Engineer: Which two chains are we working with?

Analyst: The target is the RNA-binding protein KhpA from Actinomycetota, possibly just one domain of it. The binder is a nanobody of 124 residues, numbered straight along the chain rather than by an antibody scheme.

Target: MTDAADKVEGLVEFVARSLVDEPDSVTVTSFEEDDGTLVIEVSASGSEVGKLIGRGGRTINAIRSVVRAAAVKREQRILVDVVDPE
Starting nanobody: QVQLQESGGGLVQTGGSLRLSCKASGRSISDSSMAWSRQAPGKQREFVASISHNGGRTYYSGSVKGRFTVSRDNAKETVYLQMNDLKPEDSAVYYCAAAEEYSSRKYLELYDYWGRGTQVTVSS

The predicted pose of the binder on its target:
């Protein structure tokens, strides 16, 4: 994992922890797909996941927009997904 | 935007197999995560399976894991659901879904486009 990927992961974690009432329930992990795509997975407790997604996906899409802007120089597709903690 | 059309449903006996197809048109789905869900009469729509944009990651609900396989052929703009060892509990309308700009697994509210569904009926 490159330093730039770690910085994007850290950015997502910071924002996600700021959006929920239980920051310790937030877990962010990442991995690369075979085609070089970086996938960042965000989870929170079931009662908090709605805060990450937002009405009509508005919140998670804002996070995705920031990540996309931060990734412009990398020439790597970066996707952000909300997943089950288990 | 994108139009999704499921096909391949029908009547099958317990233990049988069916293969569902979901054809996309209007816009390419090669950058989209895709999912299958199902809804039986009187029940809530439930997640069945999902597949990442390039097919590298697949996820299954516990009730179908080991029996169902999701796959995709991006050149044909098509997603498949192979259903083996079918049970009466699998009887439902099966829906295909696409996420516009993000990879999503089980959170169906993040899928933006939905097909009209195809009926699967498993008889005892």
């Amino acid at each position: 994992m490159t330093d730039a990927a770690d910085k994007v992961e850290g950015l997502v974690e910071f924002v996600a922890r700021s959006l929920v009432d239980e920051p310790d329930s937030v877990t962010v992990t990442s991995f690369e797909e075979d085609d070089g795509t970086l996938v960042i997975e965000v989870s929170a407790s079931g009662s908090e996941v709605g805060k990450l997604i937002g009405r009509g996906g508005r919140t998670i899409n804002a996070i995705r927009s920031v990540v996309r802007a931060a990734a412009v120089k990398r020439e790597q597709r970066i996707l952000v997904d909300v997943v089950d903690p288990e | 935007q994108v139009q999704l059309q499921e096909s391949g449903g029908g009547l099958v006996q317990t233990g049988g197999s069916l293969r569902l197809s979901c054809k996309a048109s209007g816009r390419s789905i090669s950058d989209s995560s895709m999912a299958w869900s199902r809804q039986a009469p009187g029940k809530q729509r439930e997640f069945v399976a999902s597949i990442s944009h390039n097919g590298g990651r697949t996820y299954y609900s516990g009730s179908v894991k080991g029996r169902f396989t999701v796959s995709r052929d991006n050149a044909k703009e098509t997603v498949y659901l192979q259903m083996n060892d079918l049970k009466p509990e699998d009887s439902a309308v099966y829906y295909c879904a696409a996420a516009e700009e993000y990879s999503s697994r089980k959170y169906l509210e993040l899928y933006d486009y939905w097909g009209r569904g195809t009926q699967v009926t498993v008889s005892s």

Engineer: What does the site look like?

Analyst: It combines strands (Phe31 to Glu41 and Leu79 to Val83) with helix residues such as Val49, Ile53, Arg64 and Arg68. Greasy side chains sit among acids (Glu33, Asp35, Glu41, Asp81, Asp84) and bases (Arg64, Arg68, Arg77). In the starting design, CDR3 supplies most of the contacts, with help from CDR1 and CDR2. Structures and binding effects alike are computed by a model; nothing here has been measured in a laboratory.

Engineer: Round 1 is D31E/S103R. What happens?

Analyst: The pair is predicted to diminish binding, so the working design remains the start. There, Asp31 in CDR1 forms a salt bridge with the target's Arg77, while Ser103 in CDR3 only grazes Arg64, Val80 and Asp81. The model can't place either replacement reliably. Glutamate keeps the charge, so the bulk of arginine at 103 may be the larger problem, though the two edits aren't separated.

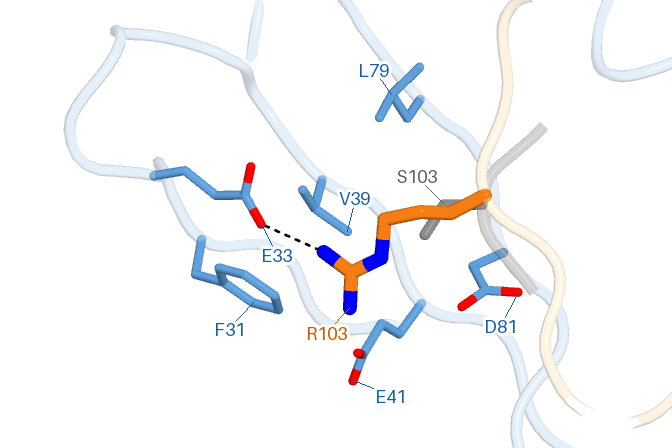
Close-up of S103R, old side chain gray, new one orange, with target residues Phe31, Glu33, Val39, Glu41, Leu79 and Asp81 in blue. Dashes in these pictures mark polar contacts in a single prediction; the text counts only contacts that most of the models share.

Engineer: Round 2 makes three CDR3 edits, Y102F/S103R/K106R. How do they fare?

Analyst: Predicted affinity is lower, and none is kept. Tyr102 packs on the target's Arg64, and Lys106 both packs on and forms a salt bridge with Asp84. Phenylalanine preserves the ring and arginine the positive charge, yet the variant has no dependable pose. Bulk at 103 is again a possible cause, but the round can't isolate it.

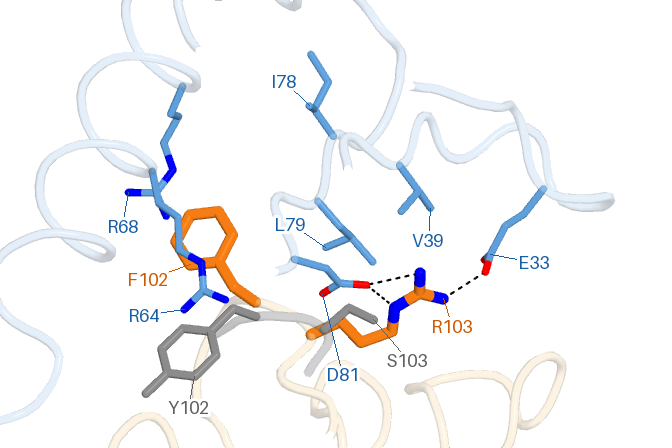
Close-up of S103R and Y102F, with target residues Glu33, Val39, Arg64, Arg68, Ile78, Leu79 and Asp81.

Engineer: Round 3 is S103G alone. Does it matter?

Analyst: Predicted affinity is essentially unchanged, and the edit isn't adopted. Serine's light touches give way to a hydrogen bond from the Gly103 backbone to the target's Arg64. The serine side chain probably contributes little here, since removing it costs nothing noticeable.

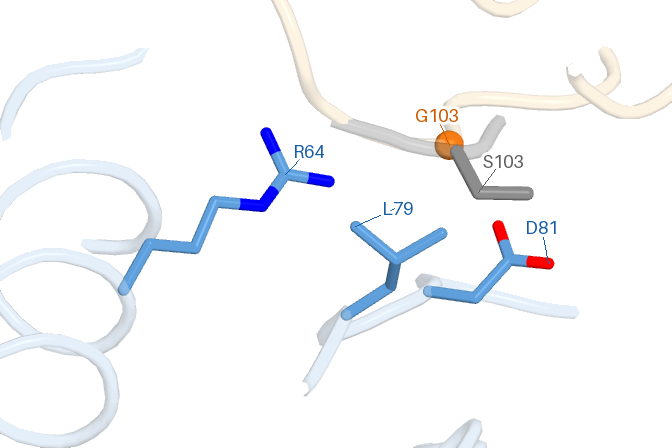
Close-up of S103G, with target residues Arg64, Leu79 and Asp81.

Engineer: Round 4 is E101D/S103K/Y107N, all in CDR3. What is the result?

Analyst: This trio is predicted to diminish binding, and the start stays in place. Glu101 forms a salt bridge with the target's Arg68; Tyr107 packs on Val49, Ile53, Val82 and Val83. The replacements have no trustworthy placement. Small, polar asparagine is probably a poor stand-in for a large aromatic ring on that greasy patch, but the other two edits may share the blame.

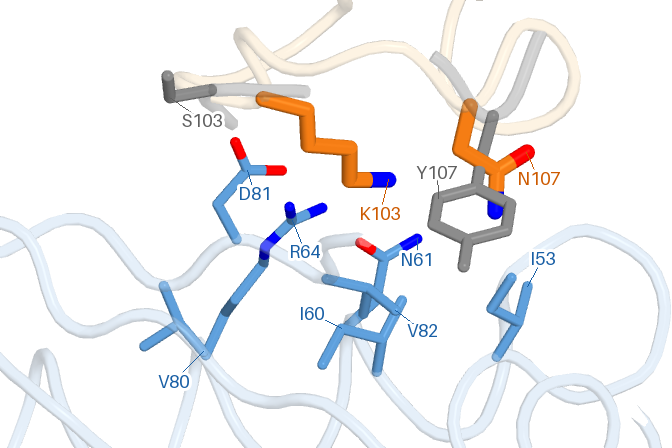
Close-up of Y107N and S103K, the variant laid onto the earlier design's pose, with target residues Ile53, Ile60, Asn61, Arg64, Val80, Asp81 and Val82.

Engineer: Round 5 is N54P/E101Y/E109Y. Where does that lead?

Analyst: To a predicted loss of affinity, with nothing carried forward. Asn54 in CDR2 lies lightly against the target's Glu33 and Asp35. In CDR3, Glu101 pairs with Arg68 and Glu109 packs on Ile53. No new contacts can be read with confidence. Tyrosine at 101 gives up the negative charge facing Arg68, a plausible cost, though not one this round can single out.

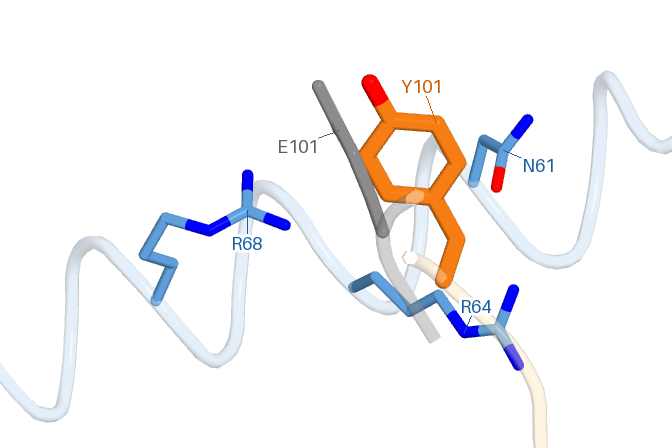
Close-up of E101Y, the variant laid onto the earlier design's pose, with target residues Asn61, Arg64 and Arg68.

Engineer: Round 6 is H53Y/S103G/S104G. What does the model say?

Analyst: It is predicted to boost binding, and all three edits enter the working design. In CDR2, His53 has a hydrogen bond to the target's Asp35; Tyr53 keeps it and also packs on Leu79. Gly103 brings its backbone hydrogen bond to Arg64. Position 104 trades a backbone hydrogen bond to Asp81 for a light touch, while the binder's Arg105 gains a salt bridge with Asp81. Because S103G alone changed little, the gain probably needs H53Y, S104G or a combination; tyrosine's added greasy contact is one candidate.

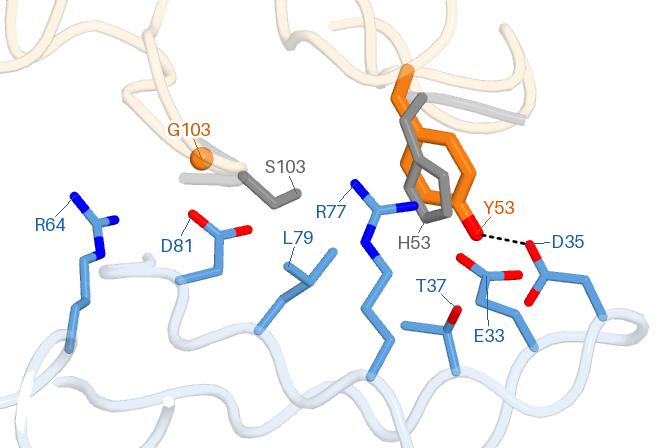
Close-up of H53Y and S103G, with target residues Glu33, Asp35, Thr37, Arg64, Arg77, Leu79 and Asp81.

Engineer: Round 7 is G56A, in CDR2. Any effect?

Analyst: Almost none: predicted affinity holds level, and Gly56 stays. Glycine has no steady contact with the target, and alanine merely brushes Glu33. One methyl group at the margin probably adds too little to matter.

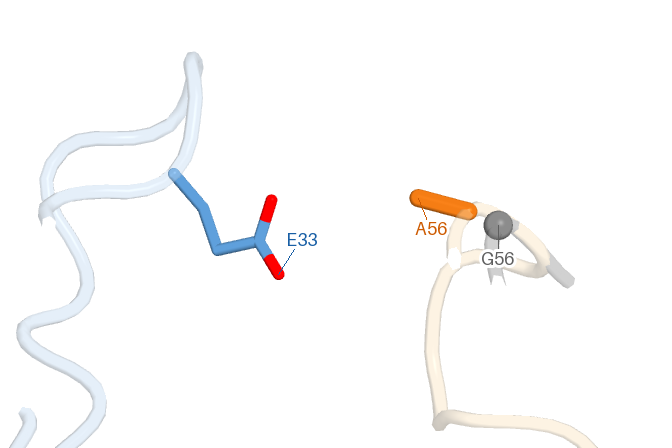
Close-up of G56A, with target residue Glu33.

Engineer: Round 8 is Y53R/R57K/L110A. How does it compare?

Analyst: Predicted affinity is much lower, and the working design stands. It has Tyr53 on Leu79 and bonded to Asp35, Arg57 packed on Phe31 with salt bridges to Glu41 and Asp81, and Leu110 in CDR3 packed on Ile53 and Ile60. The model loses a confident pose for all three replacements. Alanine is probably too small to replace leucine's greasy contact, but the size of the drop can't be assigned to one edit.

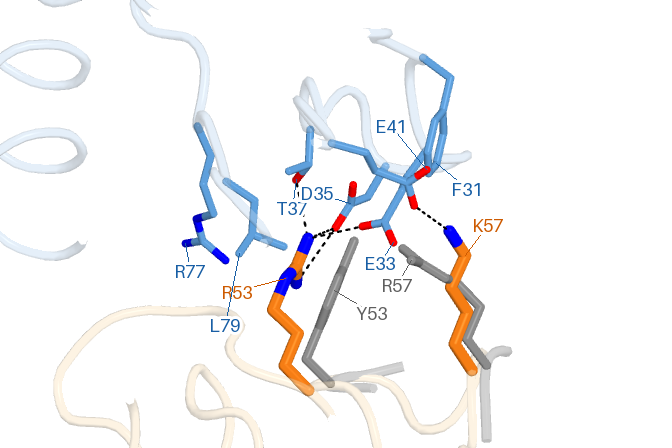
Close-up of Y53R and R57K, with target residues Phe31, Glu33, Asp35, Thr37, Glu41, Arg77 and Leu79.

Engineer: Round 9 is N54S/R57Q/Y102K. And the outcome?

Analyst: These edits are predicted to diminish binding, so they are dropped. Asn54 and Tyr102 make only light contacts, the first with the target's Glu33, the second with Arg64 and Val80. Arg57 does more, packing on Phe31 and pairing with Glu41 and Asp81. Neutral glutamine can't form those salt bridges, which may explain part of the loss; the variant's own contacts are too uncertain to confirm it.

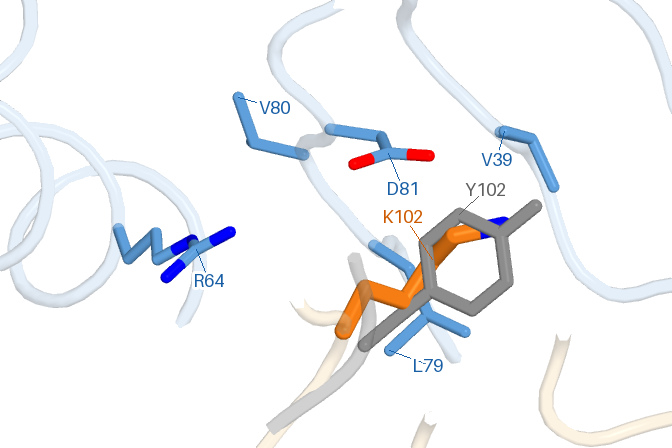
Close-up of Y102K, with target residues Val39, Arg64, Leu79, Val80 and Asp81.

Engineer: Round 10 puts tyrosine at two positions, D31Y/R57Y. What follows?

Analyst: Predicted affinity falls, and both original residues remain. Asp31 meets the target's Arg77 through a salt bridge, packing and a backbone hydrogen bond. Arg57 still has Phe31, Glu41 and Asp81. Tyrosine is uncharged, so losing both sets of salt bridges is the likeliest reason, though neither edit is tested alone and the new pose is unreliable.

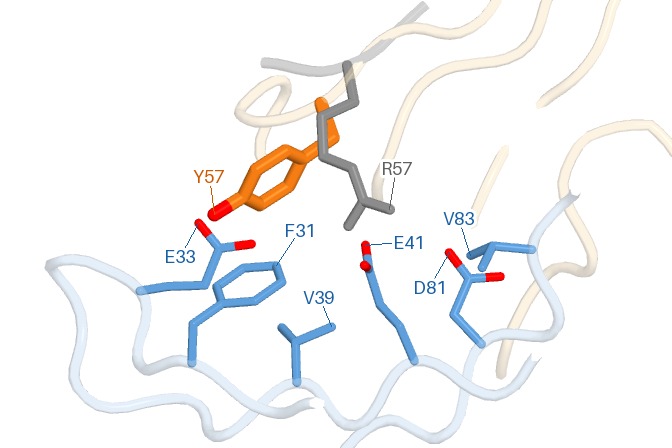
Close-up of R57Y, with target residues Phe31, Glu33, Val39, Glu41, Asp81 and Val83.

Engineer: Round 11 is Y102P on its own. What changes?

Analyst: Very little in predicted affinity, so Tyr102 stays for now. Its light touches on the target's Arg64 and Val80 are replaced by proline packing on Leu79. One modest contact seems to stand in for another.

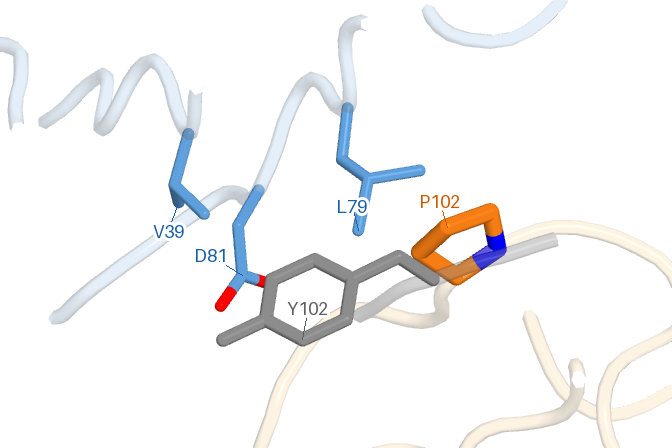
Close-up of Y102P, with target residues Val39, Leu79 and Asp81.

Engineer: Round 12 is Y102P/R105G. What does the pair do?

Analyst: It is predicted to boost binding, and both edits join the working design. Pro102 packs on the target's Arg77 and Leu79. Arg105 had salt bridges with Glu41 and Asp81 and packed on Val83; Gly105 only touches Val82. Elsewhere, Tyr53 swaps its hydrogen bond from Asp35 to Arg77, Arg57 packs on Val39, and Tyr59 in CDR2 gains a hydrogen bond to Glu41. Asp31 loses its packing and backbone hydrogen bond to Arg77. Since Y102P alone is neutral, R105G appears necessary for the gain, perhaps because removing a bulky side chain lets neighbours settle.

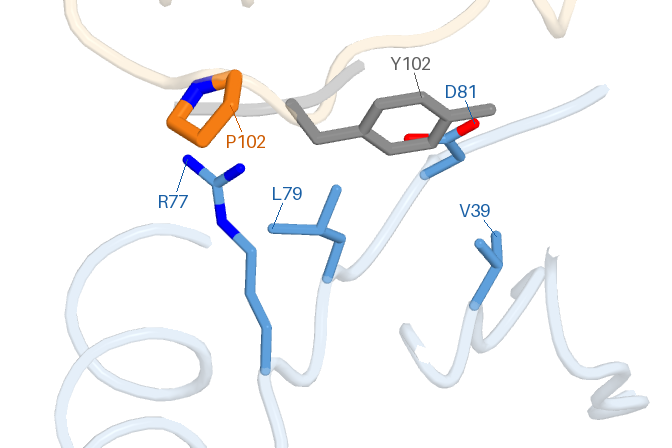
Close-up of Y102P, with target residues Val39, Arg77, Leu79 and Asp81.

Engineer: Round 13 is Y53W/G104E/Y107I. How does it score against that design?

Analyst: Far lower in predicted affinity, so none is adopted. Tyr53 contacts the target's Arg77 and Leu79, Gly104 has backbone hydrogen bonds with Asp81 and Val82, and Tyr107 covers the greasy patch and bonds to Asp84. The replacements can't be placed confidently. Glutamate beside Asp81 sets like charges together, a plausible liability, but all three positions changed at once.

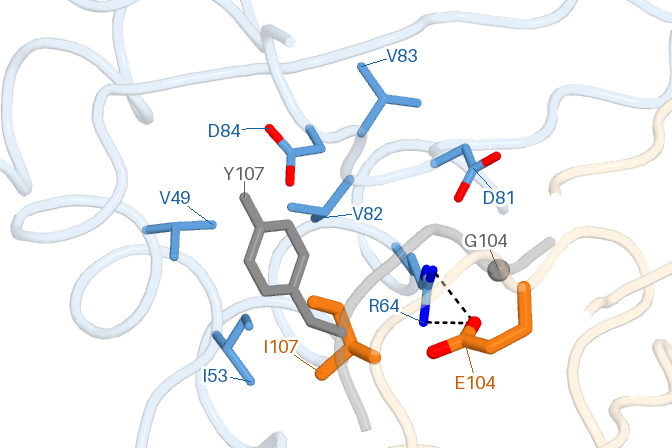
Close-up of Y107I and G104E, with target residues Val49, Ile53, Arg64, Asp81, Val82, Val83 and Asp84.

Engineer: Round 14 is G105W alone. What is its effect?

Analyst: It is predicted to diminish binding, and Gly105 stays. Trp105 does pack on the target's Val83 and Asp84. Asn54 gains a hydrogen bond to Glu33, and Arg57 a salt bridge with Glu41. Against that, Tyr53 loses its hydrogen bond to Arg77, Arg57 its packing on Val39, and Tyr59 its hydrogen bond to Glu41. The large side chain may disturb more than it contributes.

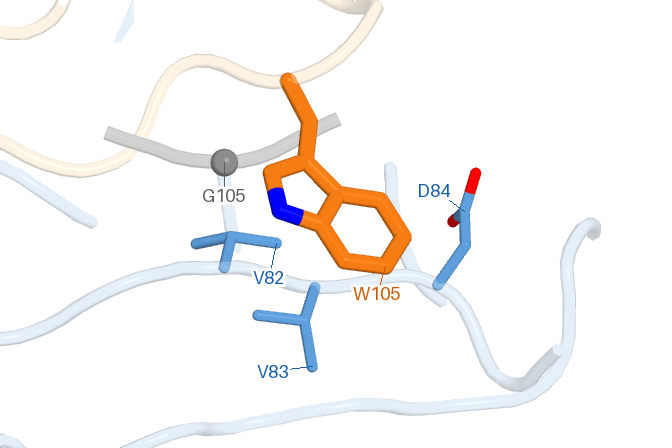
Close-up of G105W, with target residues Val82, Val83 and Asp84.

Engineer: Round 15 is Y53H/G103F/G104T. Does the model favor it?

Analyst: No, predicted affinity is lower and the working design is unchanged. Phe103 packs on the target's Val39, Leu79 and Asp81, yet His53 keeps only light touches, and Thr104 loses the backbone hydrogen bonds with Asp81 and Val82. Arg57 also exchanges salt bridges with Glu33 and Asp81 for one with Glu41. Extra greasy contact at 103 apparently doesn't repay those losses, though the edits can't be weighed separately.

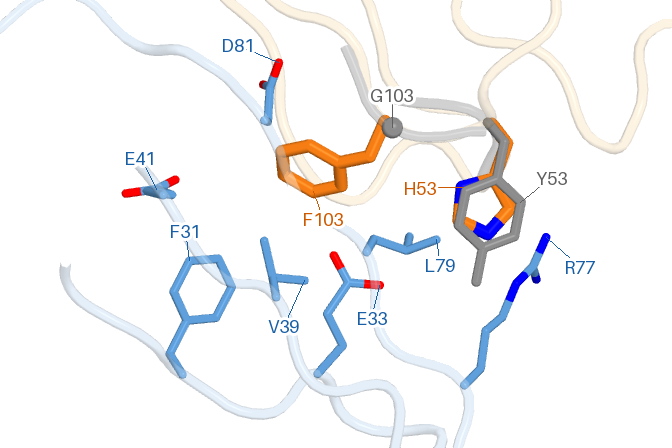
Close-up of G103F and Y53H, with target residues Phe31, Glu33, Val39, Glu41, Arg77, Leu79 and Asp81.

Engineer: Round 16 is K106T. What does this single edit do?

Analyst: Predicted affinity is far higher, and Thr106 joins the working design. Lys106 packs on the target's Asp84 and pairs with its charge. Threonine gives that up, but packs on Val83 and uses its side chain to hydrogen-bond the backbone of Asp84. The backbone pairing with Val82 survives. Tyr107 now packs on Asp84 instead of hydrogen-bonding to it. A short side chain, part greasy and part polar, probably suits this mixed spot, although the contacts don't fully explain so large a gain.

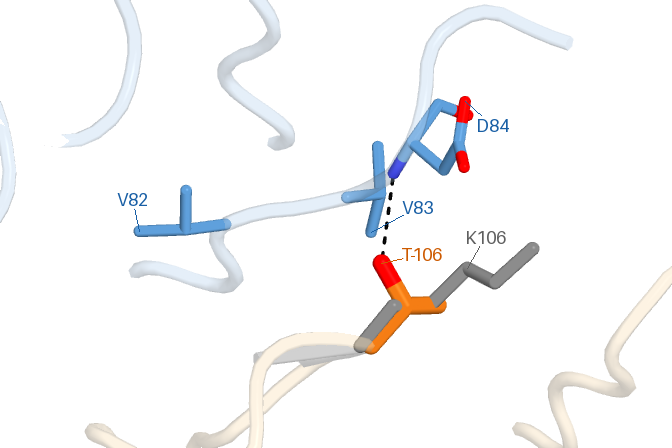
Close-up of K106T, with target residues Val82, Val83 and Asp84.

Engineer: Round 17 is Y59M/E101Y/Y107R. What becomes of the interface?

Analyst: The trio is predicted to diminish binding severely, and it is rejected. Met59 only touches the target's Asp81 and Val83, losing tyrosine's hydrogen bonds to Glu41 and Asp81. Tyr101 packs on Asn61, Arg64 and Arg68 but has no salt bridge with Arg68. Arg107 retains Ile53 alone from Tyr107's broad patch, and Thr106 loses Val83. Charged arginine is probably ill suited to that greasy surface, but the blame remains shared.

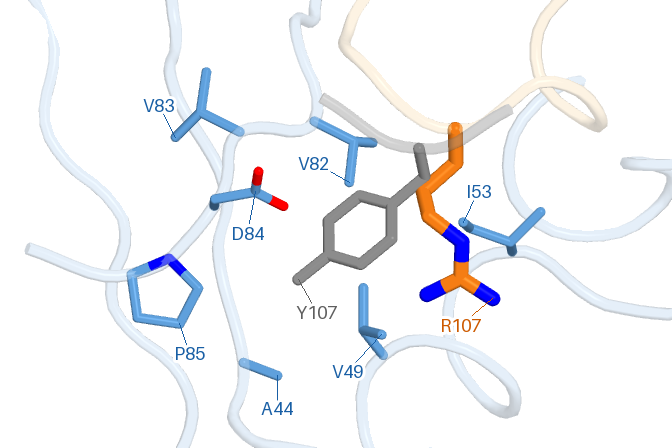
Close-up of Y107R, with target residues Ala44, Val49, Ile53, Val82, Val83, Asp84 and Pro85.

Engineer: Which design finishes best?

Analyst: The one from round 16, carrying H53Y/Y102P/S103G/S104G/R105G/K106T relative to the start. Its predicted affinity is far higher than the start's, and the model is moderately confident in its interface.

Final nanobody: QVQLQESGGGLVQTGGSLRLSCKASGRSISDSSMAWSRQAPGKQREFVASISYNGGRTYYSGSVKGRFTVSRDNAKETVYLQMNDLKPEDSAVYYCAAAEEPGGGTYLELYDYWGRGTQVTVSS

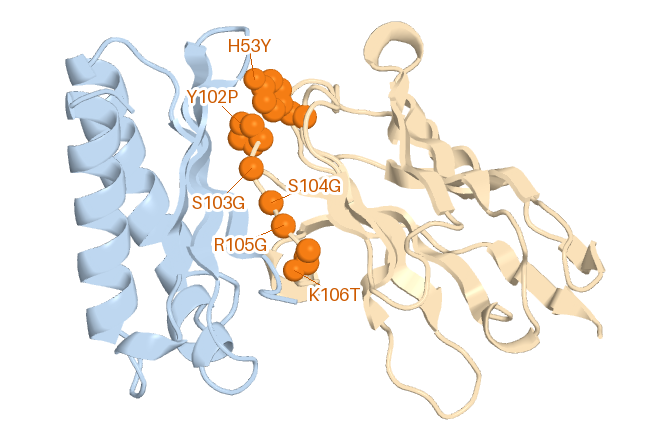
The whole final complex, target pale blue and binder pale orange, with the side chains that differ from the start as orange spheres.

Engineer: So what does this target want from a binder?

Analyst: The predictions favor a broad aromatic residue at 107, over Val49, Ile53, Val82 and Val83; asparagine, isoleucine and arginine all appear in losing groups. Leu110 adds greasy contact with Ile53 and Val82. Charges should match their partners: Asp31 with Arg77, Glu101 with Arg68, and Arg57 with Glu33 and Asp81. Tyrosine suits 53 and 59, where it combines packing with hydrogen bonds. Most of this support comes from grouped edits, so it is suggestive rather than isolated.

Engineer: And the rest of CDR3?

Analyst: There the predictions favor restraint. Glycine is tolerated at 103, and glycine at 104 belongs to the best design, with its backbone bonded to Asp81 and Val82. At 105, glycine is favored over tryptophan in a direct test, and over arginine when Pro102 is present. Threonine at 106 has the clearest support, beating lysine by itself. What to avoid is bulk at 105, probably bulk at 103 too, and trading away the matched charges or the Tyr107 ring. An added contact is no guarantee of a gain: Trp105 makes new ones and still loses.